# A nanobody on the strand and helix face of a plant SUMO

The target is a small ubiquitin-related modifier (SUMO) from the plant Erythranthe guttata, one of a family of small proteins that cells attach to other proteins. The binder is a nanobody. Every structure and every outcome below comes from a structure prediction model and its interface score; nothing has been measured in the lab.

Target sequence: MSTSGEEENQKPIAQPGYVNIKVNSQDGKQVFFRINRNTPLKKLMCAYRAKESLDNSIVFLFNGGRIRETHTPDKLEMKDGDEIDAMSNQIGGATSTDHA

Starting design: EVQLVESGGGLVRAGGSLRLSCAASLRGLDSDDYDVGWFRQDPGKEREFVAAISLGSGYTSYPDSVKGRFTISKDNARNAVYLQMNNLKPEDTAVYYCAVFAPVEPPSGENIYWGQGTQVTVSS

The predicted pose of the binder on its target:
């Protein structure tokens, strides 16, 4: 059952404690997730990499800052419809082990 | 493998209480990686979120319509999640479903495991 999957002309089902996040790929596509506000964003990063068949070279940015794997949506004050940018490791500075 | 067995539904007078149980077998899976929720549905309507608990952290969430009346809890030793429903109103009448899902899901919901549902009827 996908109560949040009514995309045309509908509002999302209200689910307090969860937030709907868009992940922007470098090719212009968006990948959508619903994530528990208390869950480390490592889980979203892993789910995105798995869905897109990507490796640990991808870095994730929110409001221009790198997301640490221990951040949660609540800590970053994310709201429904907020966007994360997934970018190849062209920005530099990140190690593959820290992206796990 | 995921198996869900719901129980505790029934007929109750307005103002009464019921406790729903969801026996959640997550064989071969790390339960700390999952959330358990309760949803309810009237015929012809969309399912409505009622409560969720993270099995790892114990984090809980509720919509305003049930906050203060319903409490979700877990018992790790029994692999069970409970929904205590107090001060029941006729508007709470619905089929209640237990669900197990990852705390990160695509919106399609394809990775949600559902129970068969248990009827709760609140009479005036």
């Amino acid at each position: 059952m996908s109560t949040s999957g009514e995309e045309e002309n509908q509002k999302p089902i209200a689910q307090p404690g969860y937030v709907n996040i868009k992940v922007n790929s470098q090719d212009g596509k968006q990948v959508f997730f619903r994530i528990n506000r208390n869950t480390p964003l490592k889980k979203l990063m892993c789910a995105y990499r798995a869905k897109e068949s990507l490796d640990n070279s991808i870095v994730f940015l929110f409001n221009g800052g790198r997301i640490r794997e221990t951040h949660t949506p609540d800590k970053l004050e994310m709201k429904d419809g907020d966007e994360i940018d997934a970018m190849s490791n062209q920005i530099g500075g990140a190690t593959s082990t820290d992206h796990a | 493998e995921v198996q869900l067995v719901e129980s505790g539904g029934g007929l109750v007078r307005a103002g009464g209480s019921l406790r729903l149980s969801c026996a959640a077998s997550l064989r071969g899976l790390d339960s700390d990686d999952y959330d358990v929720g309760w949803f309810r549905q009237d015929p012809g309507k969309e399912r409505e979120f009622v409560a969720a608990i993270s099995l790892g952290s114990g984090y809980t969430s509720y919509p305003d319509s049930v906050k203060g009346r319903f409490t979700i809890s877990k018992d790790n030793a029994r692999n069970a999640v409970y929904l205590q429903m107090n001060n029941l109103k006729p508007e709470d009448t619905a089929v209640y479903y237990c669900a197990v899902f990852a705390p990160v899901e695509p919106p399609s919901g394809e990775n949600i495991y559902w129970g068969q549902g248990t009827q709760v009827t609140v009479s005036s």

## How the starting design sits

Residues are numbered sequentially along each chain, not by an antibody scheme. In the predicted complex, the nanobody's CDR3 runs along a target strand, Phe32 to Asn36. Binder Pro103 and Glu105 make backbone-to-backbone hydrogen bonds with target Asn36 and Arg34. Between them, binder Val104 packs against Phe33, Ile35, Lys43 and Leu44, where the strand meets a helix. Binder Phe101 rests on target Tyr18, and Pro107 on Phe32.

CDR1 adds two acids: Asp33 forms a salt bridge with target Lys43, and Asp35 hydrogen-bonds to Tyr18 and Asn36. CDR2 covers the edge, with Tyr59 against Gly17, Asn36 and Asn38. Framework Phe49 packs on Gln15 and Pro16.

## The CDR2 edge and the start of CDR3

The first variant carries Tyr59→Thr + Val104→Ser. It is far inferior by the score to the starting design, which remains the best design so far. Tyr59 covers the target's Asn36 and Asn38 edge, while Val104 fills the greasy spot between strand and helix. The model gives no reliable placement for the variant, so its new contacts cannot be read. Both replacements are smaller and more polar, which probably costs packing, but the pair cannot be separated.

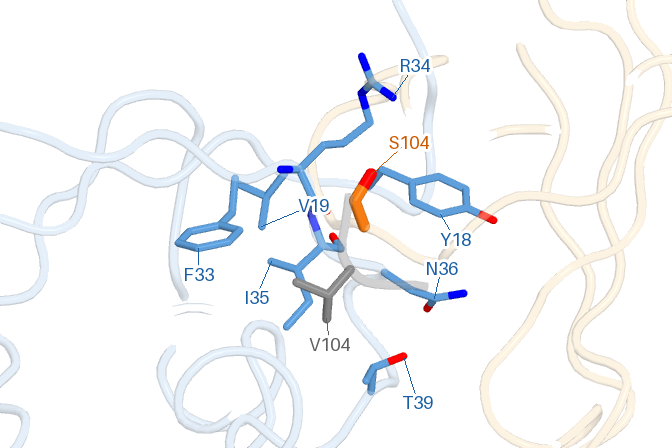
Close-up of Val104→Ser laid onto the earlier design's pose, with the old side chain gray, the new one orange, and target residues including Phe33, Ile35 and Asn36 blue. Dashes in these pictures mark polar contacts in a single prediction; the description keeps to bonds found in a majority of the models.

Next comes Tyr59→Phe + Pro103→Ala, which is inferior by the score, so neither substitution is kept. Phe59 still packs on target Asn38 but loses Gly17 and Asn36. At the start of CDR3, Ala103 gives up both the backbone hydrogen bond with Asn36 and the packing on Thr39, keeping only faint contact there. Asp35 also loses its hydrogen bond to Asn36, although framework Trp114 gains packing on Ile13. Alanine's small side chain probably offers Thr39 too little surface.

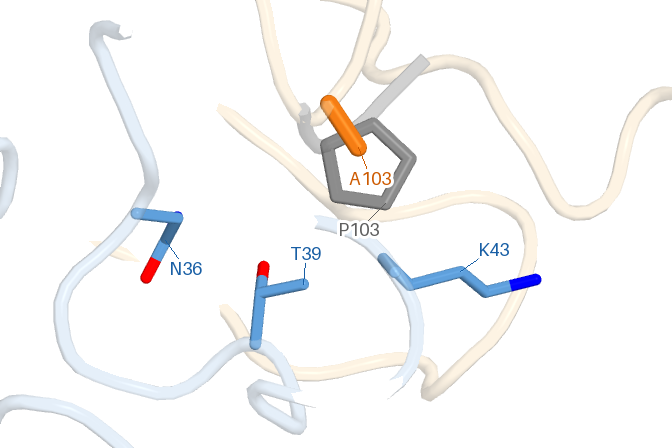
Close-up of Pro103→Ala with target residues Asn36, Thr39 and Lys43.

Ser54→Phe + Ser108→Thr is far inferior by the score, and the best design so far stands. Ser54, in CDR2, lies lightly against target Asn36; Ser108, in CDR3, has no steady contact with the target. The model does not settle on a position for either new residue. A large aromatic ring in place of a small serine may crowd the CDR2 edge, though the contacts cannot confirm this.

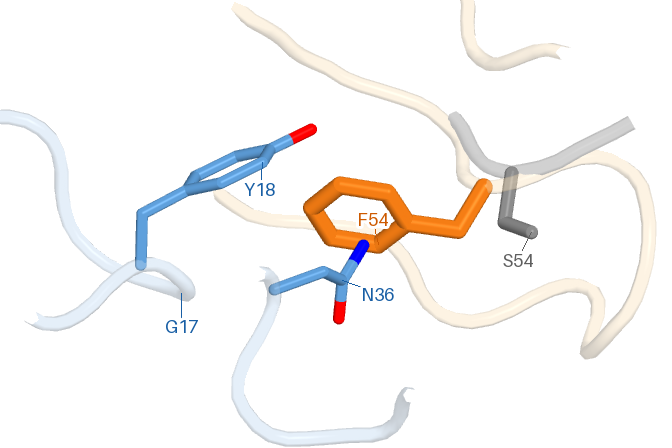
Close-up of Ser54→Phe laid onto the earlier design's pose, with target residues Gly17, Tyr18 and Asn36.

The variant with Ser54→Arg + Val104→Ile is also far inferior by the score and is dropped. It again puts a large side chain beside Asn36, this time a charged one, and it lengthens the side chain between strand and helix. Its pose is too uncertain to show what either residue does. Size is a plausible problem at both positions, but the result does not say which matters more.

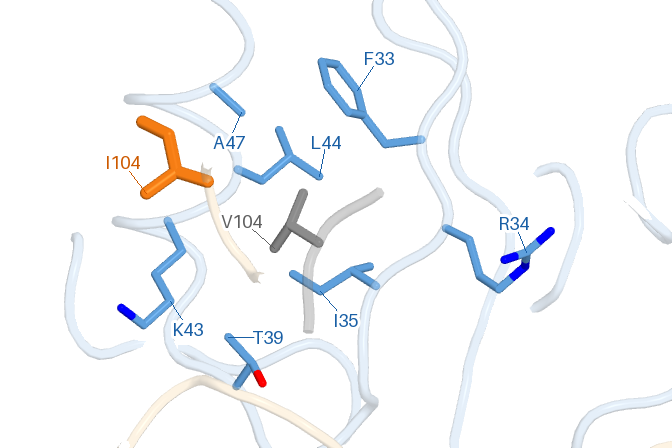
Close-up of Val104→Ile laid onto the earlier design's pose, with target residues including Phe33, Ile35, Lys43 and Leu44.

With Tyr59→Val + Ser108→Gly, the design is once more far inferior by the score, and the starting design is still the one to beat. Val59 lacks the aromatic ring that covers Gly17, Asn36 and Asn38, a likely loss of surface. Gly108 replaces a residue that makes no steady contact, so any effect there would have to be indirect. The predicted placement is again unreliable.

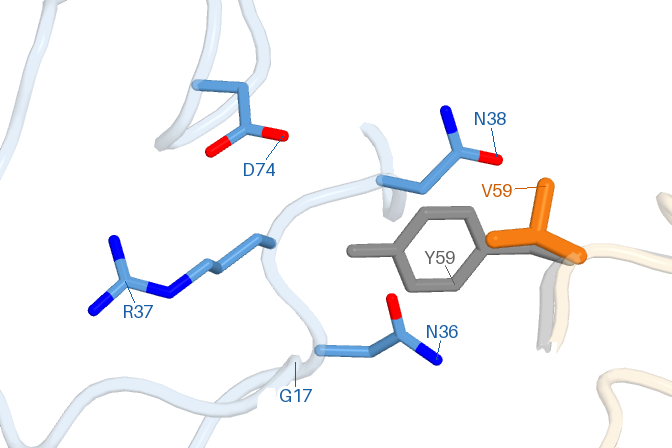
Close-up of Tyr59→Val laid onto the earlier design's pose, with target residues including Gly17, Asn36 and Asn38.

## The middle and far end of CDR3

Phe101→Trp + Pro107→Ile is superior by the score, and both substitutions are carried forward. Trp101 still packs on target Tyr18 and now hydrogen-bonds to it as well. Ile107 reaches Asn20, Phe32 and Phe33, where Pro107 touched only Phe32, and its backbone hydrogen-bonds with that of Phe32. Nearby, Pro106 now packs on Phe33 and Lys51, and Glu110 forms a salt bridge with Arg34; Ala52 loses its contact with Tyr18. Unlike proline, isoleucine has a backbone NH, which may help CDR3 pair with the strand.

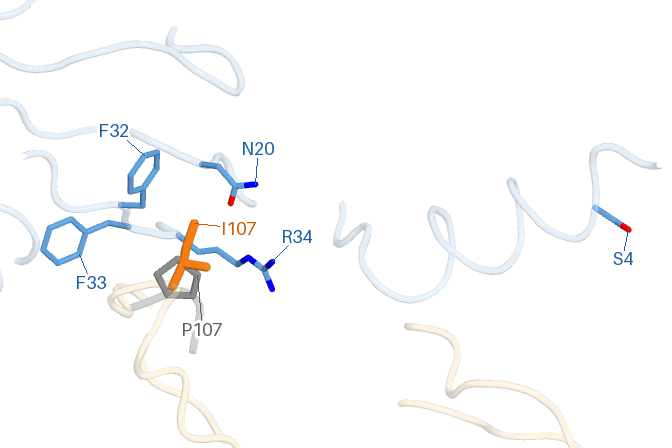
Close-up of Pro107→Ile with target residues including Asn20, Phe32 and Phe33.

Built on that design, Pro103→Val + Glu110→Tyr is superior by the score and becomes the best design so far. Val103 keeps the backbone hydrogen bond with Asn36 and the packing on Thr39. Near the end of CDR3, Tyr110 exchanges the salt bridge with Arg34 for a hydrogen bond and still packs on it. Trp101 gains Gln15, and Trp114 gains Ile13. Several CDR2 contacts disappear: Ser57 with Asn38, Tyr59 with Asn36, and Ser61 with the backbone of Pro16. Tyrosine's aromatic ring may suit the long arginine side chain, but the two substitutions arrive together and share the result.

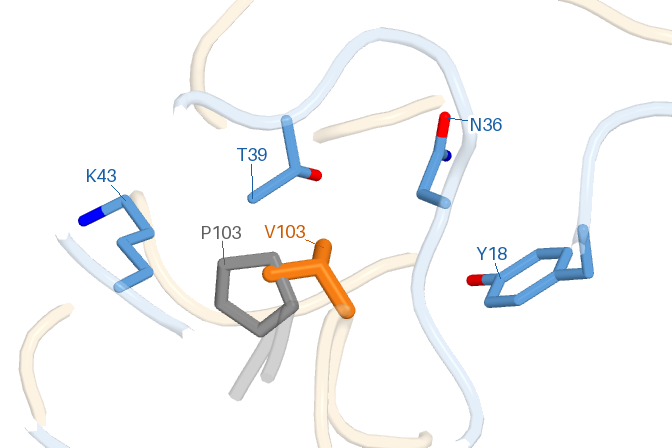
Close-up of Pro103→Val with target residues Tyr18, Asn36, Thr39 and Lys43.

Asp32→Glu + Tyr110→Val is inferior by the score, so Asp32 and Tyr110 stay. In CDR1, Glu32 makes the same slight contact with target Lys43 as Asp32 does. The visible change is at Arg34, where Val110 loses the hydrogen bond and most of the packing. Valine has neither a ring nor a hydroxyl group, which probably explains that loss.

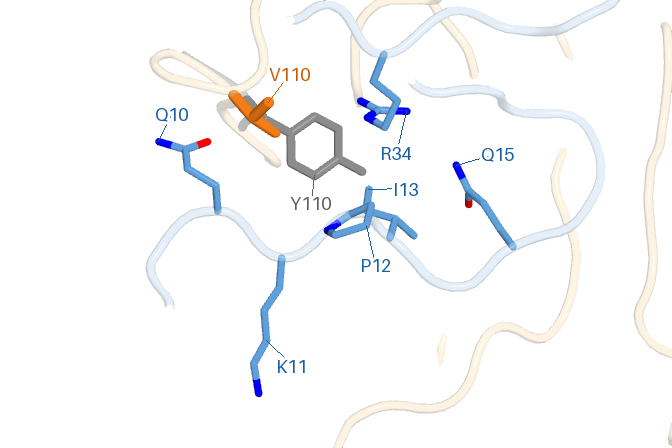
Close-up of Tyr110→Val with target residues including Pro12, Ile13 and Arg34.

## The aspartates of CDR1

Asp35→Trp + Glu105→Arg is far inferior by the score, and neither is kept. Asp35 hydrogen-bonds to target Tyr18 and Asn36, while Glu105 pairs through its backbone with Arg34. The variant has no dependable pose. Placing an arginine beside the target's own Arg34 probably brings like charges together, though the loss of Asp35 could matter just as much.

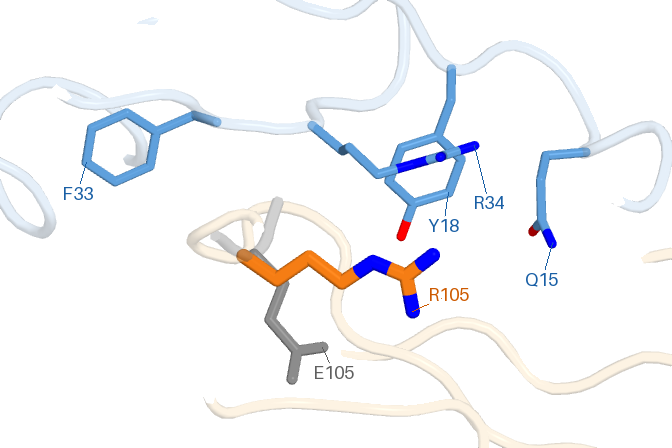
Close-up of Glu105→Arg with target residues Gln15, Tyr18, Phe33 and Arg34.

Asp33→Glu + Asp35→Ala likewise turns out far inferior by the score, leaving the best design so far in place. Glu33 keeps the negative charge that faces Lys43 but has a longer side chain. Ala35 cannot make the side-chain hydrogen bonds that Asp35 makes to Tyr18 and Asn36, the likelier source of trouble. With no trustworthy pose, the two effects remain tangled.

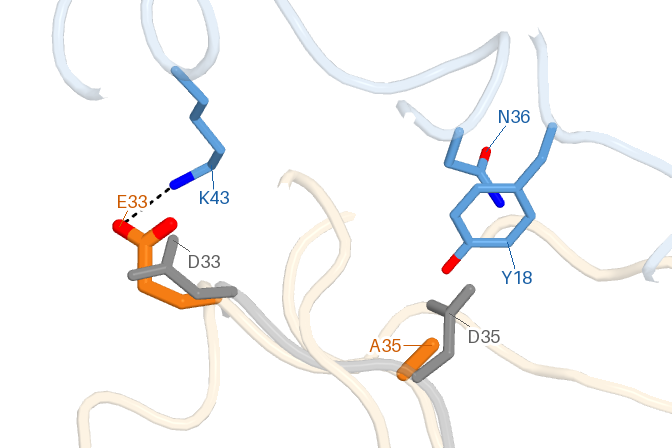
Close-up of Asp33→Glu and Asp35→Ala with target residues Tyr18, Asn36 and Lys43.

## Along the paired strand

Val104→Leu + Pro106→Asn is inferior by the score and is not carried forward. Leu104 keeps all of Val104's partners: Phe33, Ile35, Lys43 and Leu44. Asn106 does not match Pro106; it loses the packing on Phe33 and Lys51 and gains a side-chain hydrogen bond to the backbone of Phe32. Val103 also picks up packing on Lys43. Trading nonpolar surface for a polar group beside Phe33 is a plausible cost, but leucine's part is unresolved.

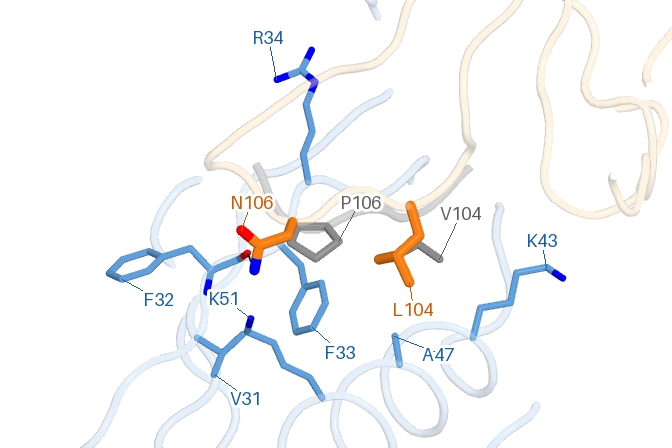
Close-up of Val104→Leu and Pro106→Asn with target residues including Phe32, Phe33, Lys43 and Lys51.

Glu105→Gln + Asn111→Glu is superior by the score, and both join the best design so far. Gln105 preserves the backbone pairing with Arg34. Glu111, at the end of CDR3, lies lightly near target Glu7 and Glu8 instead of Asn9, and Ile112 loses its packing on Ile13. These contacts do not explain the gain.

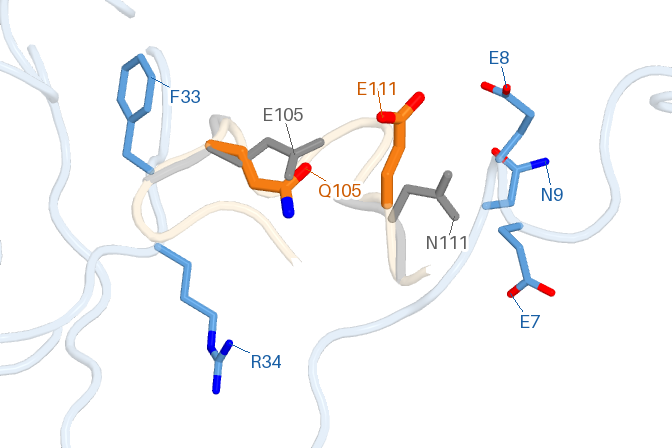
Close-up of Glu105→Gln and Asn111→Glu with target residues including Glu7, Glu8 and Arg34.

Val103→Thr + Pro106→Asp is inferior by the score, so Val103 and Pro106 remain. Thr103 retains both the backbone bond with Asn36 and the packing on Thr39. Asp106 keeps Pro106's contacts and even adds a salt bridge with Lys51, as opposite charges would suggest. Tyr110, however, loses its hydrogen bond to Arg34. Whether that loss accounts for the result is unclear.

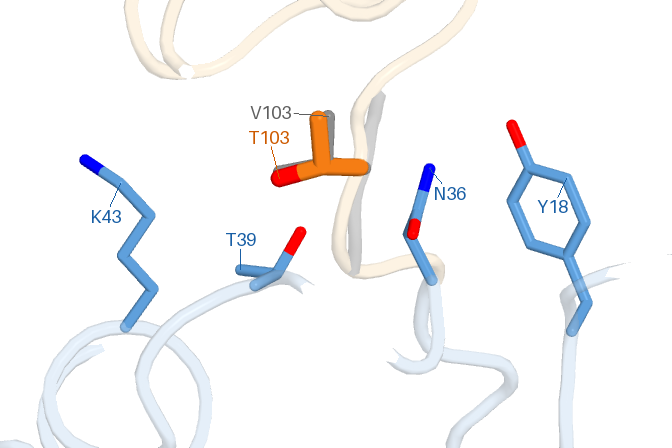
Close-up of Val103→Thr with target residues Tyr18, Asn36, Thr39 and Lys43.

## The outer loops and the CDR3 core

Asp32→Thr + Ser61→Thr is about level by the score, and the best design so far is left unchanged. Thr32 touches Lys43 as lightly as Asp32 does. In CDR2, Thr61 packs on target Pro16 more firmly than Ser61, plausibly through its extra methyl group. Tyr110 again loses its hydrogen bond to Arg34.

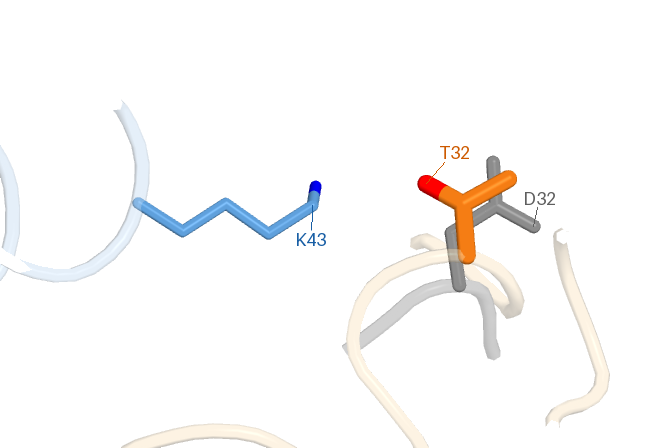
Close-up of Asp32→Thr with target residue Lys43.

Asp35→Gln + Ile107→Arg is far inferior by the score and goes no further. Gln35 keeps the hydrogen bond to Tyr18 but not the one to Asn36. Arg107 retains the backbone bond and packing with Phe32 while losing Asn20, Phe33 and Arg34. Trp101 no longer packs on Tyr18, and Val103 loses its backbone bond with Asn36. New contacts from Gln105 to Arg34 and from Ile112 to Ile13 do not make up for this. A charged side chain is probably a poor match for the phenylalanines, though Gln35 may contribute.

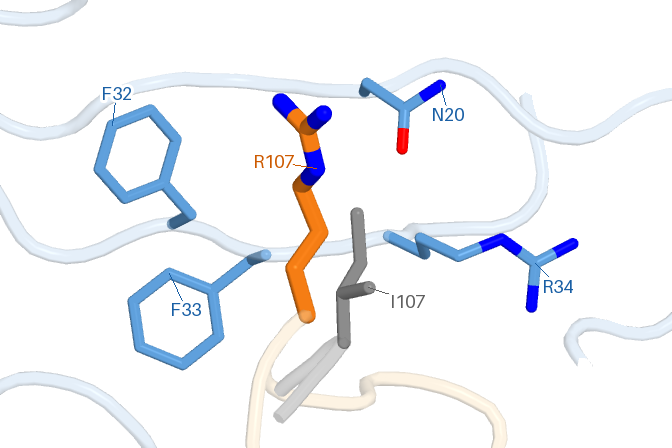
Close-up of Ile107→Arg with target residues Asn20, Phe32, Phe33 and Arg34.

Tyr59→Met + Pro106→Trp is inferior by the score, and neither is adopted. Met59 still packs on Asn38, Trp106 still packs on Phe33 and Lys51, and Val103 even gains Asn36. The listed contacts therefore give no clear reason for the drop.

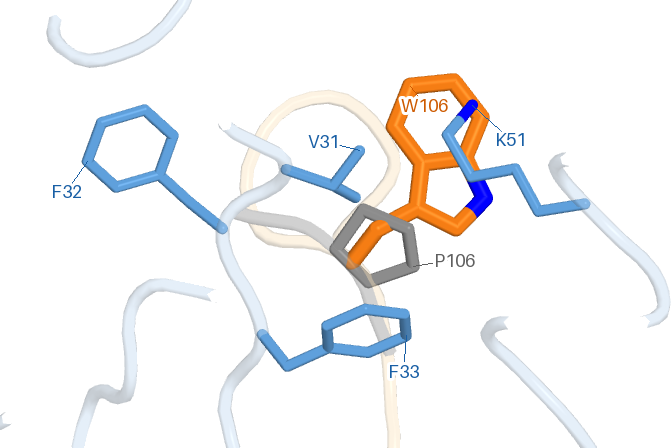
Close-up of Pro106→Trp with target residues Val31, Phe32, Phe33 and Lys51.

## The final complex

The overall best is the design that includes Glu105→Gln + Asn111→Glu. It differs from the start by six substitutions, all in CDR3: Phe101→Trp, Pro103→Val, Glu105→Gln, Pro107→Ile, Glu110→Tyr and Asn111→Glu. It is far superior to the starting design by the score, and its interface is confidently predicted.

Final design: EVQLVESGGGLVRAGGSLRLSCAASLRGLDSDDYDVGWFRQDPGKEREFVAAISLGSGYTSYPDSVKGRFTISKDNARNAVYLQMNNLKPEDTAVYYCAVWAVVQPISGYEIYWGQGTQVTVSS

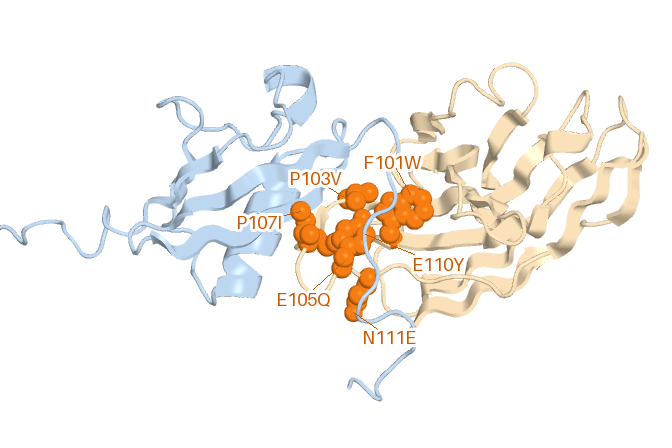
The whole final complex, with the target pale blue, the binder pale orange, and the side chains that differ from the start shown as orange spheres.

## What this target wants from a binder

The predictions favor a CDR3 that pairs along the target's Phe32 to Asn36 strand, with backbone bonds from positions 103, 105 and 107. Nonpolar side chains suit the positions facing the strand and helix: valine at 104 and isoleucine at 107, with arginine at 107 best avoided. Valine is favored at 103 and proline at 106, although every alternative there was tested as part of a pair.

Aromatic residues are favored at three places: tryptophan at 101 against Tyr18, tyrosine at 110 against Arg34, and tyrosine at 59 along the Asn38 edge. In CDR1, the safest choice is to keep Asp33 facing Lys43 and Asp35 facing Tyr18 and Asn36; every variant that changes Asp35 is far inferior. At 105, glutamine is accepted and arginine looks risky beside Arg34. Bulky residues at 54 also appear unwise, with the same caution about paired changes. Positions 32 and 61 seem more forgiving, since threonine at both leaves the score about level.